Mutating a minibinder against a Pseudomonas ATP-dependent endonuclease

The target was an ATP-dependent endonuclease from Pseudomonas, or possibly one domain of it.

Target sequence: MPPRTVRKTNQTILFAVEGDTELAFLTHVKGCYGGRDCNVSVRIRNARGHGPLGIVDALISGVRGKSYDFLAAMLDSDIPLCDESKRYFKRYGVTLFQSNPAIEGTILKLGNNRLLENAATGDCKRMLAKLYPGDSMDVRFYERHFNKEFIDANRGRVLLVDELIDYLTAPK

Starting binder: MSLFEELRKIANEAQERNRGIKDPEEVAEIVEKALNKHPKVRVTKTIVKGDRLAFEIRERDKPEVVGELVAKYKPKKQ

Backbone model:
């Protein structure tokens, strides 16, 4: 009989995202770095664009009747956090991944594109659409333009992406 | 070698020379100064976050950000 392998935890993450673009991006990154060998299970919930309180609601709904080792959220920095959401995130130790100004900016930086220092969300959306054909709300967009090999080579260009990959494979 | 690869090399060499320093804020300041010696860029933001150092880098003659440079800080063991 082979000896039993004893692992201390099979770690679980509940990860709330602000909208469809974040969902597609996170789903793709999870697919690139997740799997049986990493012993981390990630459940993603979409807040459907209702801001920081929508994120809180997605987390509250997601933990109903379930136990997760870690709570995380992905949201844009261009929408300020209200006091209620700040208190929830602090109280429950929610790890935040905030894009500046928005997820499209994170994606553009990952693609080695230069941005104006104060580029607005709208500028990032227009630039992304111009440079990358396809629908950024579809996981296949990321499979095409930002495959695992490309992300591996470029994660050191974007703090959020570098932190996200480490978190998805070894949360703390 | 690209500009970003030059900057990564500068940052890595500065970190390797300073692995005896225990305070990551002090190492980040040293790396920032080394990066700022490059004639084409300057560091516009330095972030220390656990064992991770990040530097937002801008070309001197342009309003555009070149990118962020992310590195892990690992001091020498005693």
């Amino acid at each position: 009989m082979p000896p039993r392998t004893v692992r201390k935890t099979n770690q679980t993450i509940l990860f709330a995202v602000e909208g469809d673009t974040e969902l597609a991006f996170l789903t793709h990154v999870k697919g690139c770095y997740g799997g049986r060998d990493c012993n981390v299970s990630v459940r993603i919930r979409n807040a459907r664009g209702h801001g920081p309180l929508g994120i809180v609601d997605a987390l509250i709904s997601g933990v109903r009747g379930k136990s997760y080792d870690f709570l995380a959220a992905m949201l844009d920095s261009d929408i300020p956090l209200c006091d209620e959401s700040k208190r929830y995130f602090k109280r429950y130790g929610v790890t935040l991944f905030q894009s500046n100004p928005a997820i499209e900016g994170t994606i553009l930086k990952l693609g080695n594109n230069r941005l104006l220092e104060n580029a607005a969300t709208g500028d990032c959306k227009r630039m992304l659409a111009k440079l990358y054909p396809g629908d950024s709300m579809d996981v296949r967009f990321y499979e095409r333009h930002f495959n695992k090999e490309f992300i591996d080579a470029n994660r050191g260009r974007v703090l959020l992406v570098d932190e996200l990959i480490d978190y998805l494979t070894a949360p703390k | 070698m690209s500009l970003f690869e030059e900057l990564r090399k500068i940052a890595n060499e500065a970190q390797e020379r300073n692995r005896g320093i225990k305070d990551p804020e002090e190492v980040a300041e040293i790396v920032e100064k080394a990066l700022n010696k490059h004639p084409k860029v300057r560091v516009t933001k330095t972030i220390v976050k656990g064992d991770r150092l990040a530097f937002e880098i801008r070309e001197r003659d342009k309003p555009e950000v070149v990118g962020e440079l992310v590195a892990k800080y690992k001091p020498k063991k005693q």

All structures here were computed rather than measured, so every effect on binding is a prediction.

Trial 1. R8→M replaced an arginine in the binder's first helix that only grazed target G156. The mutation essentially left predicted binding as it was, and the starting design remained the running best. Methionine grazed the same glycine, while binder R52 picked up a hydrogen bond to the backbone of target D162. The arginine probably had little to lose in this setting.

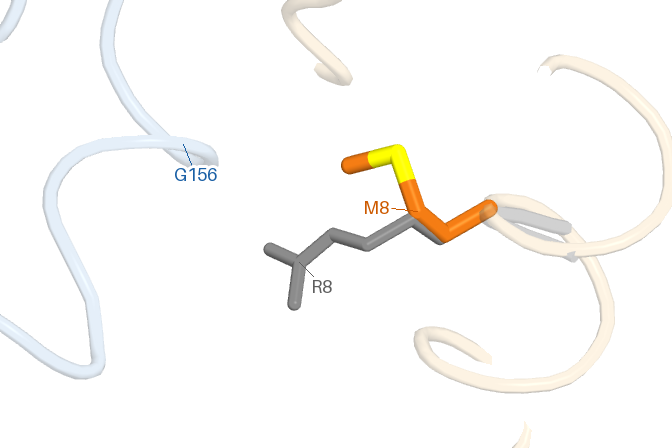
R8→M beside target G156, with the old side chain in gray, the new one in orange and the target in blue. Here and below, any dashes link polar atoms that lie close in one sampled model; the text goes by what most predictions agree on, which may be fewer bonds.

Trial 2. E68→Y changed a glutamate in the binder's third strand that formed a salt bridge with target K109 and a hydrogen bond to the backbone of target L159. Tyrosine here was predicted to strongly disfavor binding and was dropped. The variant could not be placed reliably on the target. A carboxylate can pair with a lysine and accept a backbone hydrogen bond at once, which a bulky, neutral ring presumably could not match.

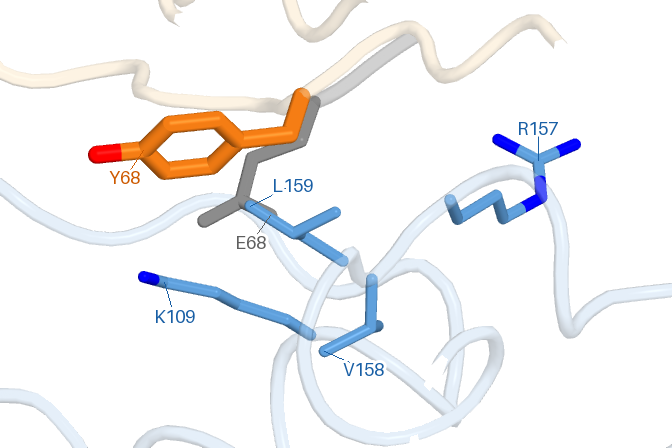
E68→Y overlaid on the earlier design's pose, with target K109, R157, V158 and L159.

Trial 3. R52→P altered a second-strand arginine that lay against target L159 and E163 and formed salt bridges with target D162 and D166, though it also sat near the target's positive R155. Modeled recognition of the target was far poorer than in the running best, so arginine stayed. No convincing complex emerged. Proline removes both the charge and the backbone NH, so lost salt bridges and a distorted strand may each have contributed.

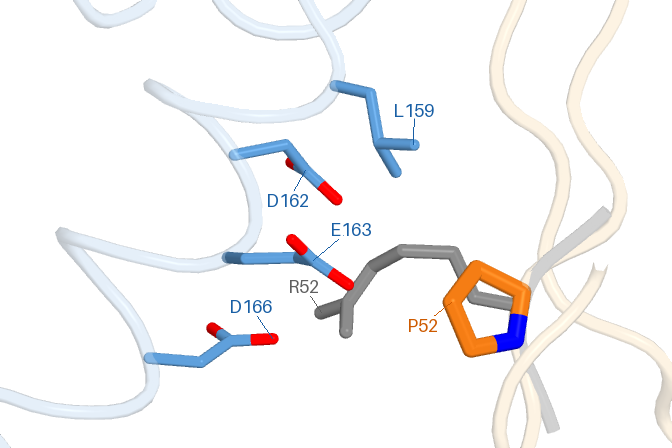
R52→P overlaid on the earlier design's pose, with target L159, D162, E163 and D166.

Trial 4. V65→G removed the side chain of a third-strand valine that rested on target E117 and shared a backbone hydrogen bond with target L115. Putting glycine there was expected to weaken binding, and it was not kept. The binding mode became uncertain. Glycine can make the same backbone bond in principle, but it offers no side-chain packing and likely left the strand too flexible.

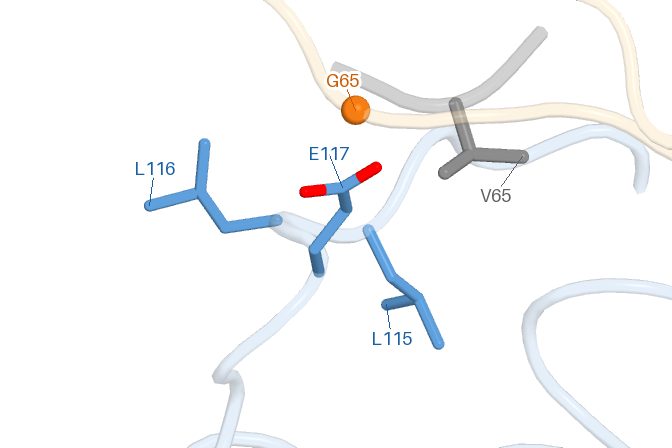
V65→G with target L115, L116 and E117.

Trial 5. D51→L replaced an aspartate in a binder loop that had no persistent contact with the target. What this did was boost predicted binding, and the variant became the running best. Leucine made no persistent contact either, so the contacts did not explain the gain. One possibility is that it helped to remove a negative charge next to binder R52, which faced an acidic stretch of the target.

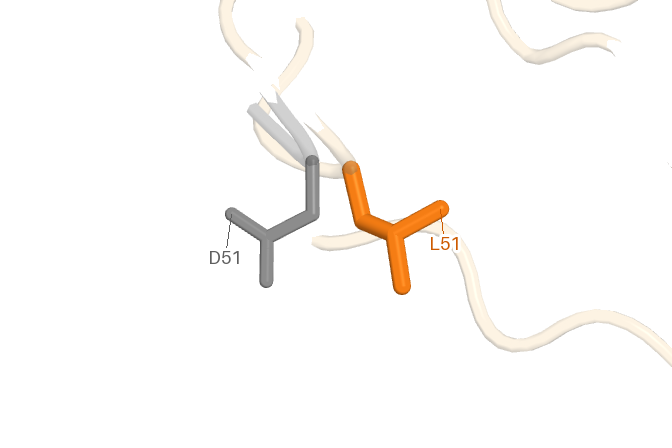
D51→L, with no target residue near enough to be drawn.

Trial 6. E59→D shortened a second-strand glutamate that formed a salt bridge with target R114. In the prediction this favored binding, and it joined L51 in the running best. Aspartate kept the salt bridge, and binder R8 gained a hydrogen bond to the backbone of target A153. With one less methylene, the side chain may have given up less freedom in pairing, or let the binder settle a little differently.

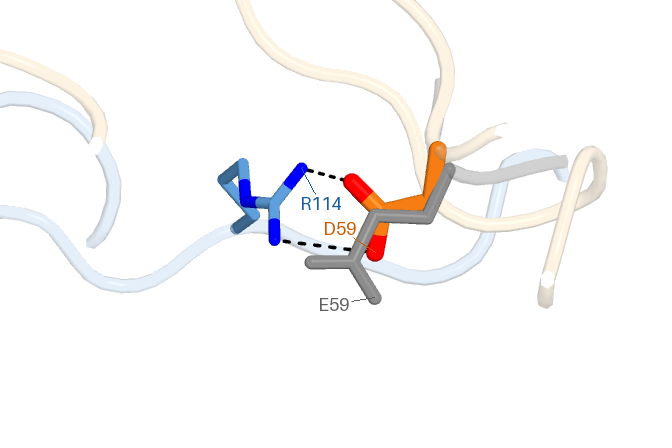
E59→D with target R114.

Trial 7. L69→Q put a polar amide in place of a third-strand leucine that only brushed target G156. Predicted recognition fell far below that of the running best, and the mutation was discarded. There was no dependable bound arrangement to inspect. So marginal a contact hardly accounted for the loss, and I suspect that the leucine supported the binder's own fold, holding its neighbors E68 and V70 in position against the target.

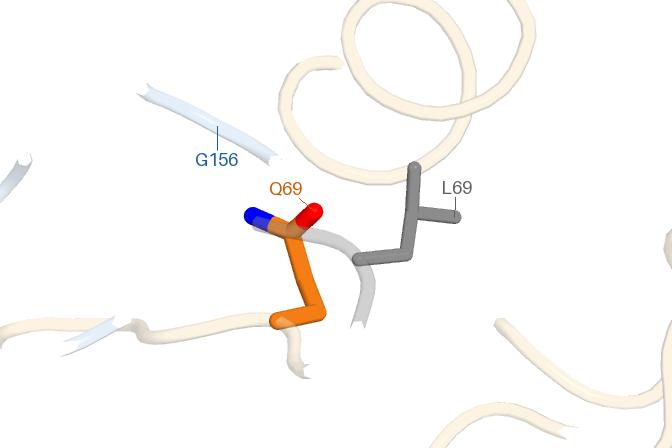
L69→Q with target G156.

Trial 8. A54→M enlarged a second-strand alanine that sat against target L159. Adding methionine made computed binding about the same, so the running best was unchanged. It touched the same leucine, while contacts elsewhere shifted. Binder P63 and V65 gained backbone hydrogen bonds to target E117 and L115, binder R8 moved its bond from target A153 to G156, and binder F4 lost its packing against that glycine. The site apparently had room for a longer side chain without rewarding it.

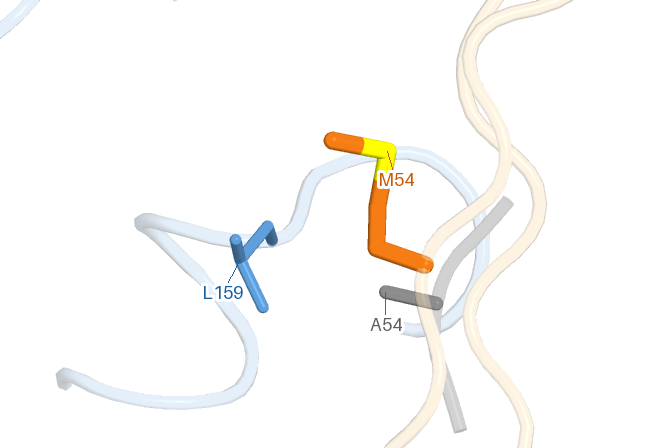
A54→M with target L159.

Trial 9. R58→Q neutralized a second-strand arginine that formed a salt bridge with target E117. The effect was to strengthen predicted binding, and Q58 was carried forward with L51 and D59. Glutamine both hydrogen-bonded to that glutamate and packed against it. Binder I47 gained packing on target L159, binder P63 gained a backbone bond to target E117, and binder R52 no longer sat close to target R155. Binder R8 and F4 shifted as in trial 8. Since much of this rearrangement had appeared there without benefit, the closer fit of glutamine, perhaps with the I47 contact, seemed the likelier cause.

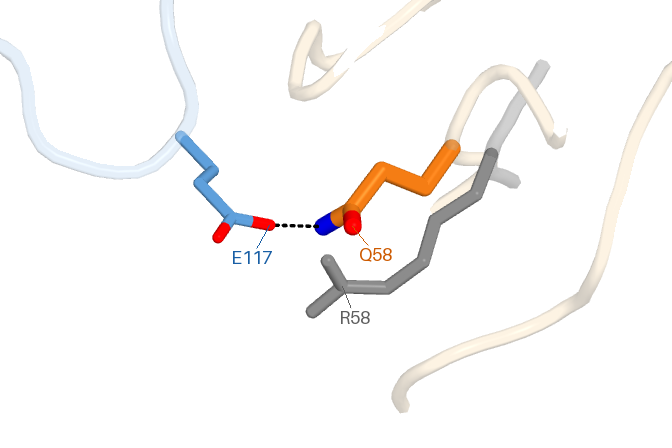
R58→Q with target E117.

Trial 10. E64→G stripped away a third-strand glutamate that lay along target R114 and paired with its charge. The mutation heavily disfavored binding in the model and was rejected. Glycine held no lasting contact. Binder R8, I47 and P63 also lost interactions with target G156, L159 and E117, respectively, although binder F4 regained packing on G156. Losing the salt bridge while loosening the backbone probably disturbed the seating of the whole binder.

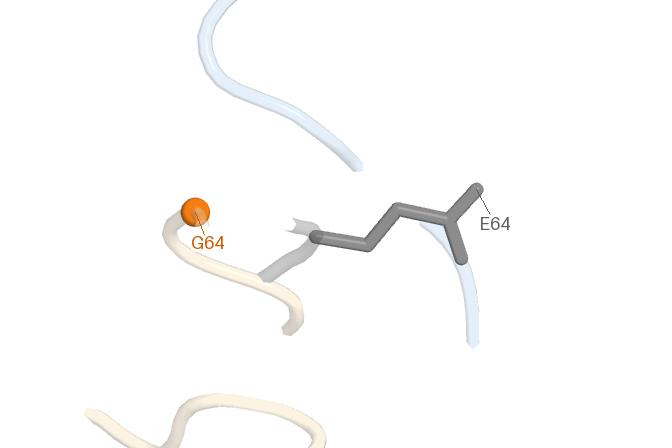
E64→G with the old binder overlaid on the new pose and no target residue near enough to be drawn.

Trial 11. V65→Y placed an aromatic ring at the binder valine that packed against target E117 and bonded to the backbone of target L115. Recognition was predicted to be much poorer than in the running best, so valine stayed. Tyrosine preserved the backbone bond but lost the packing, and binder E64 shifted its own packing from target R114 to L116. Taken with the glycine result, this suggested a need for a compact, strand-favoring side chain, with glycine too small and tyrosine too large.

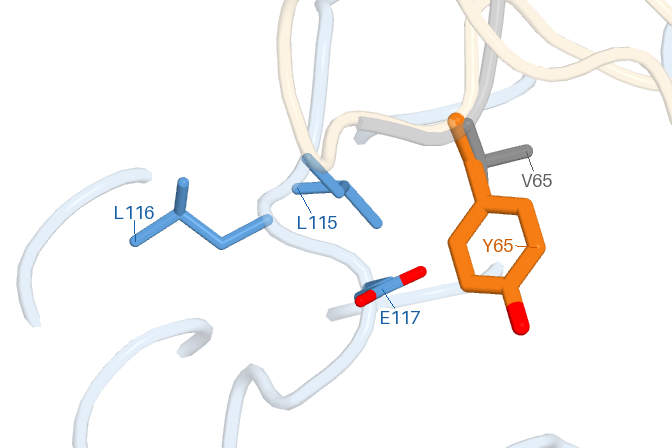
V65→Y with target L115, L116 and E117.

Trial 12. K62→D reversed the charge of a binder loop residue with no stable target contact. Introducing aspartate was expected to make binding far weaker, and it was left out. It found no partner either, but the backbone bond to target E117 passed from binder P63 to E64. Binder R8 and I47 lost their holds on target G156 and L159, and binder R8 and R52 ended up near target R157 and R155, bringing like charges together. The effect was presumably indirect, perhaps through a reshaped loop.

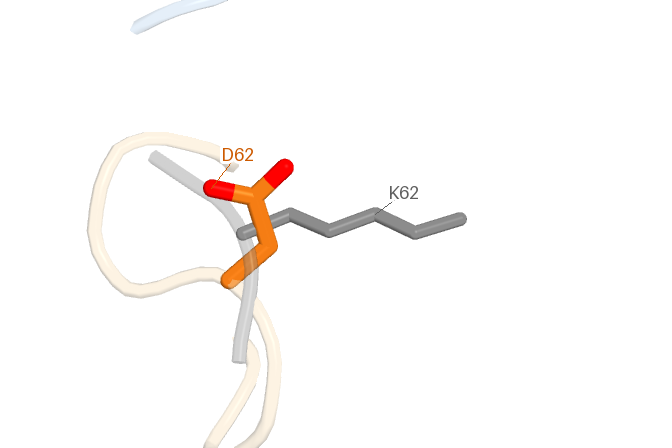
K62→D, with no target residue within drawing range.

Trial 13. E29→K reversed a charge in the binder's second helix, where the glutamate had no regular contact with the target. This basically left modeled binding where it was, and the running best stood. Lysine did not engage the target, and the only addition was packing between binder E64 and target L116. Charge at this position seemed to matter little.

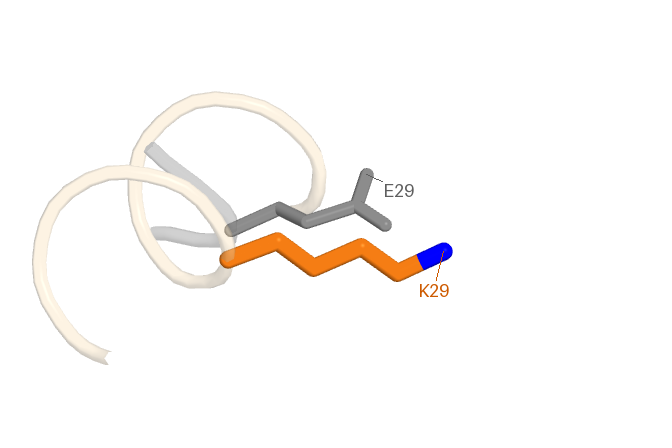
E29→K, with no target residue close enough to show.

Trial 14. R8→M was tried again, now in a binder whose arginine donated a hydrogen bond to the backbone of target G156. Here the mutation was predicted to disfavor binding, and it was not adopted. Methionine made no sustained contact, binder E64 lost its packing and salt bridge with target R114, and binder R52 came close to target R155. The contrast with trial 1 probably arose because the arginine had since acquired a bond that methionine could not supply.

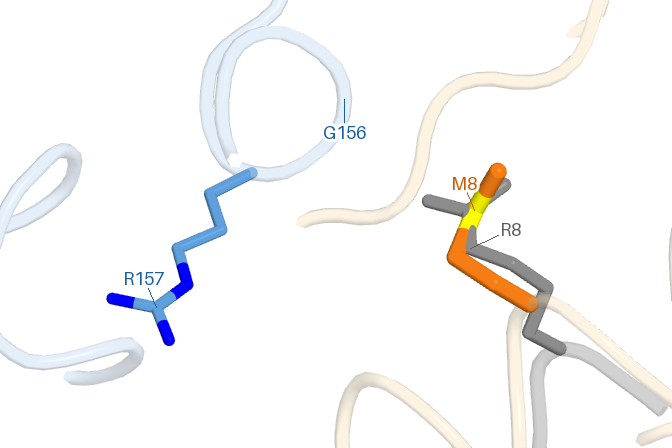
R8→M with target G156 and R157.

Trial 15. K49→R exchanged basic residues in the binder's first strand, where lysine leaned on target E163 and formed a salt bridge with it. Computed recognition was about equal to that of the running best, so lysine was retained. Arginine reproduced both interactions, suggesting that either long, positive side chain could serve.

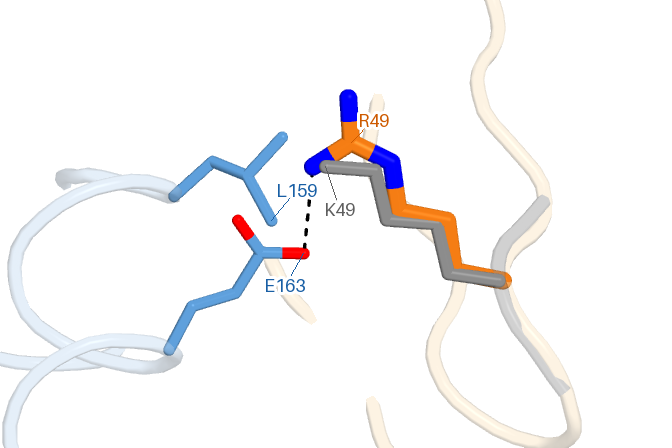
K49→R with target L159 and E163.

Trial 16. D59→A removed the second-strand carboxylate that paired with target R114. Alanine was predicted to make binding much weaker, and aspartate was kept. The variant had no well-defined position on the target. Both glutamate and aspartate had supported the salt bridge, so the negative charge was probably the main requirement, with length a refinement.

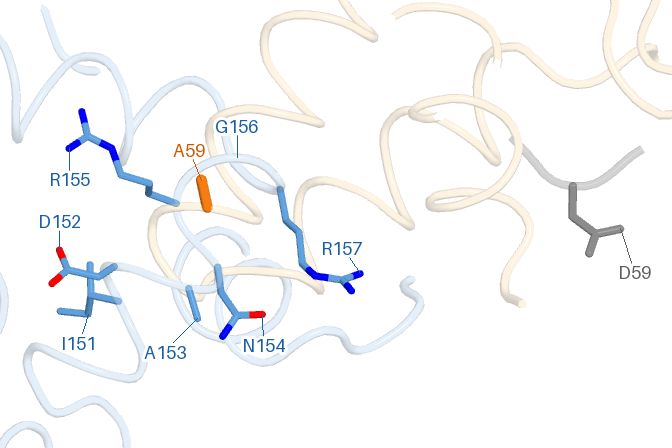
D59→A overlaid on the earlier design's pose, with target residues I151 through R157.

The best design overall came from trial 9 and carried D51→L, R58→Q and E59→D. It was predicted to bind far better than the starting design, and its interface was modeled with confidence.

Final binder: MSLFEELRKIANEAQERNRGIKDPEEVAEIVEKALNKHPKVRVTKTIVKGLRLAFEIQDRDKPEVVGELVAKYKPKKQ

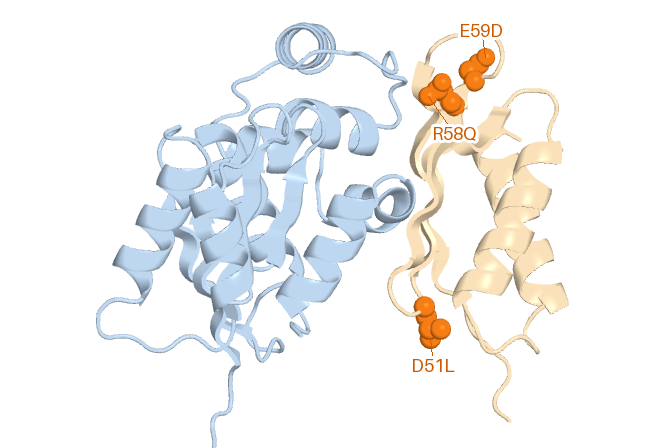
The whole final complex, with the target in pale blue, the binder in pale orange and the side chains that differ from the start as orange spheres.

The predictions favored a binder that laid its third strand along the target's backbone. Binder V65, E68 and V70 made backbone hydrogen bonds to target L115, R157 and G156, respectively, and P63 in the preceding loop bonded to target E117. The target's basic K109 and R114 called for acids on the binder: glutamate at 68 for the lysine, and glutamate at 64 and preferably aspartate at 59 for the arginine. Against target E117, the models preferred a compact valine at binder position 65 and glutamine over arginine at 58.

The target's acidic helix was matched by long, basic side chains. Binder R52 paired with target D162 and D166, lysine or arginine at 49 with target E163, and the untested K72 with target D166. Binder I47, A54 and V70 gave target L159 a nonpolar surface, with no predicted gain from methionine at 54. In the binder's first helix, F4 rested on target R157, and R8 was worth keeping once it bonded to the target's backbone.

The predictions argued against proline at binder position 52, glycine at 64 or 65, tyrosine at 65 or 68, and alanine at 59. They also favored leucine over aspartate at 51, lysine over aspartate at 62 and leucine over glutamine at 69, so a residue with little or no target contact was not necessarily free to change.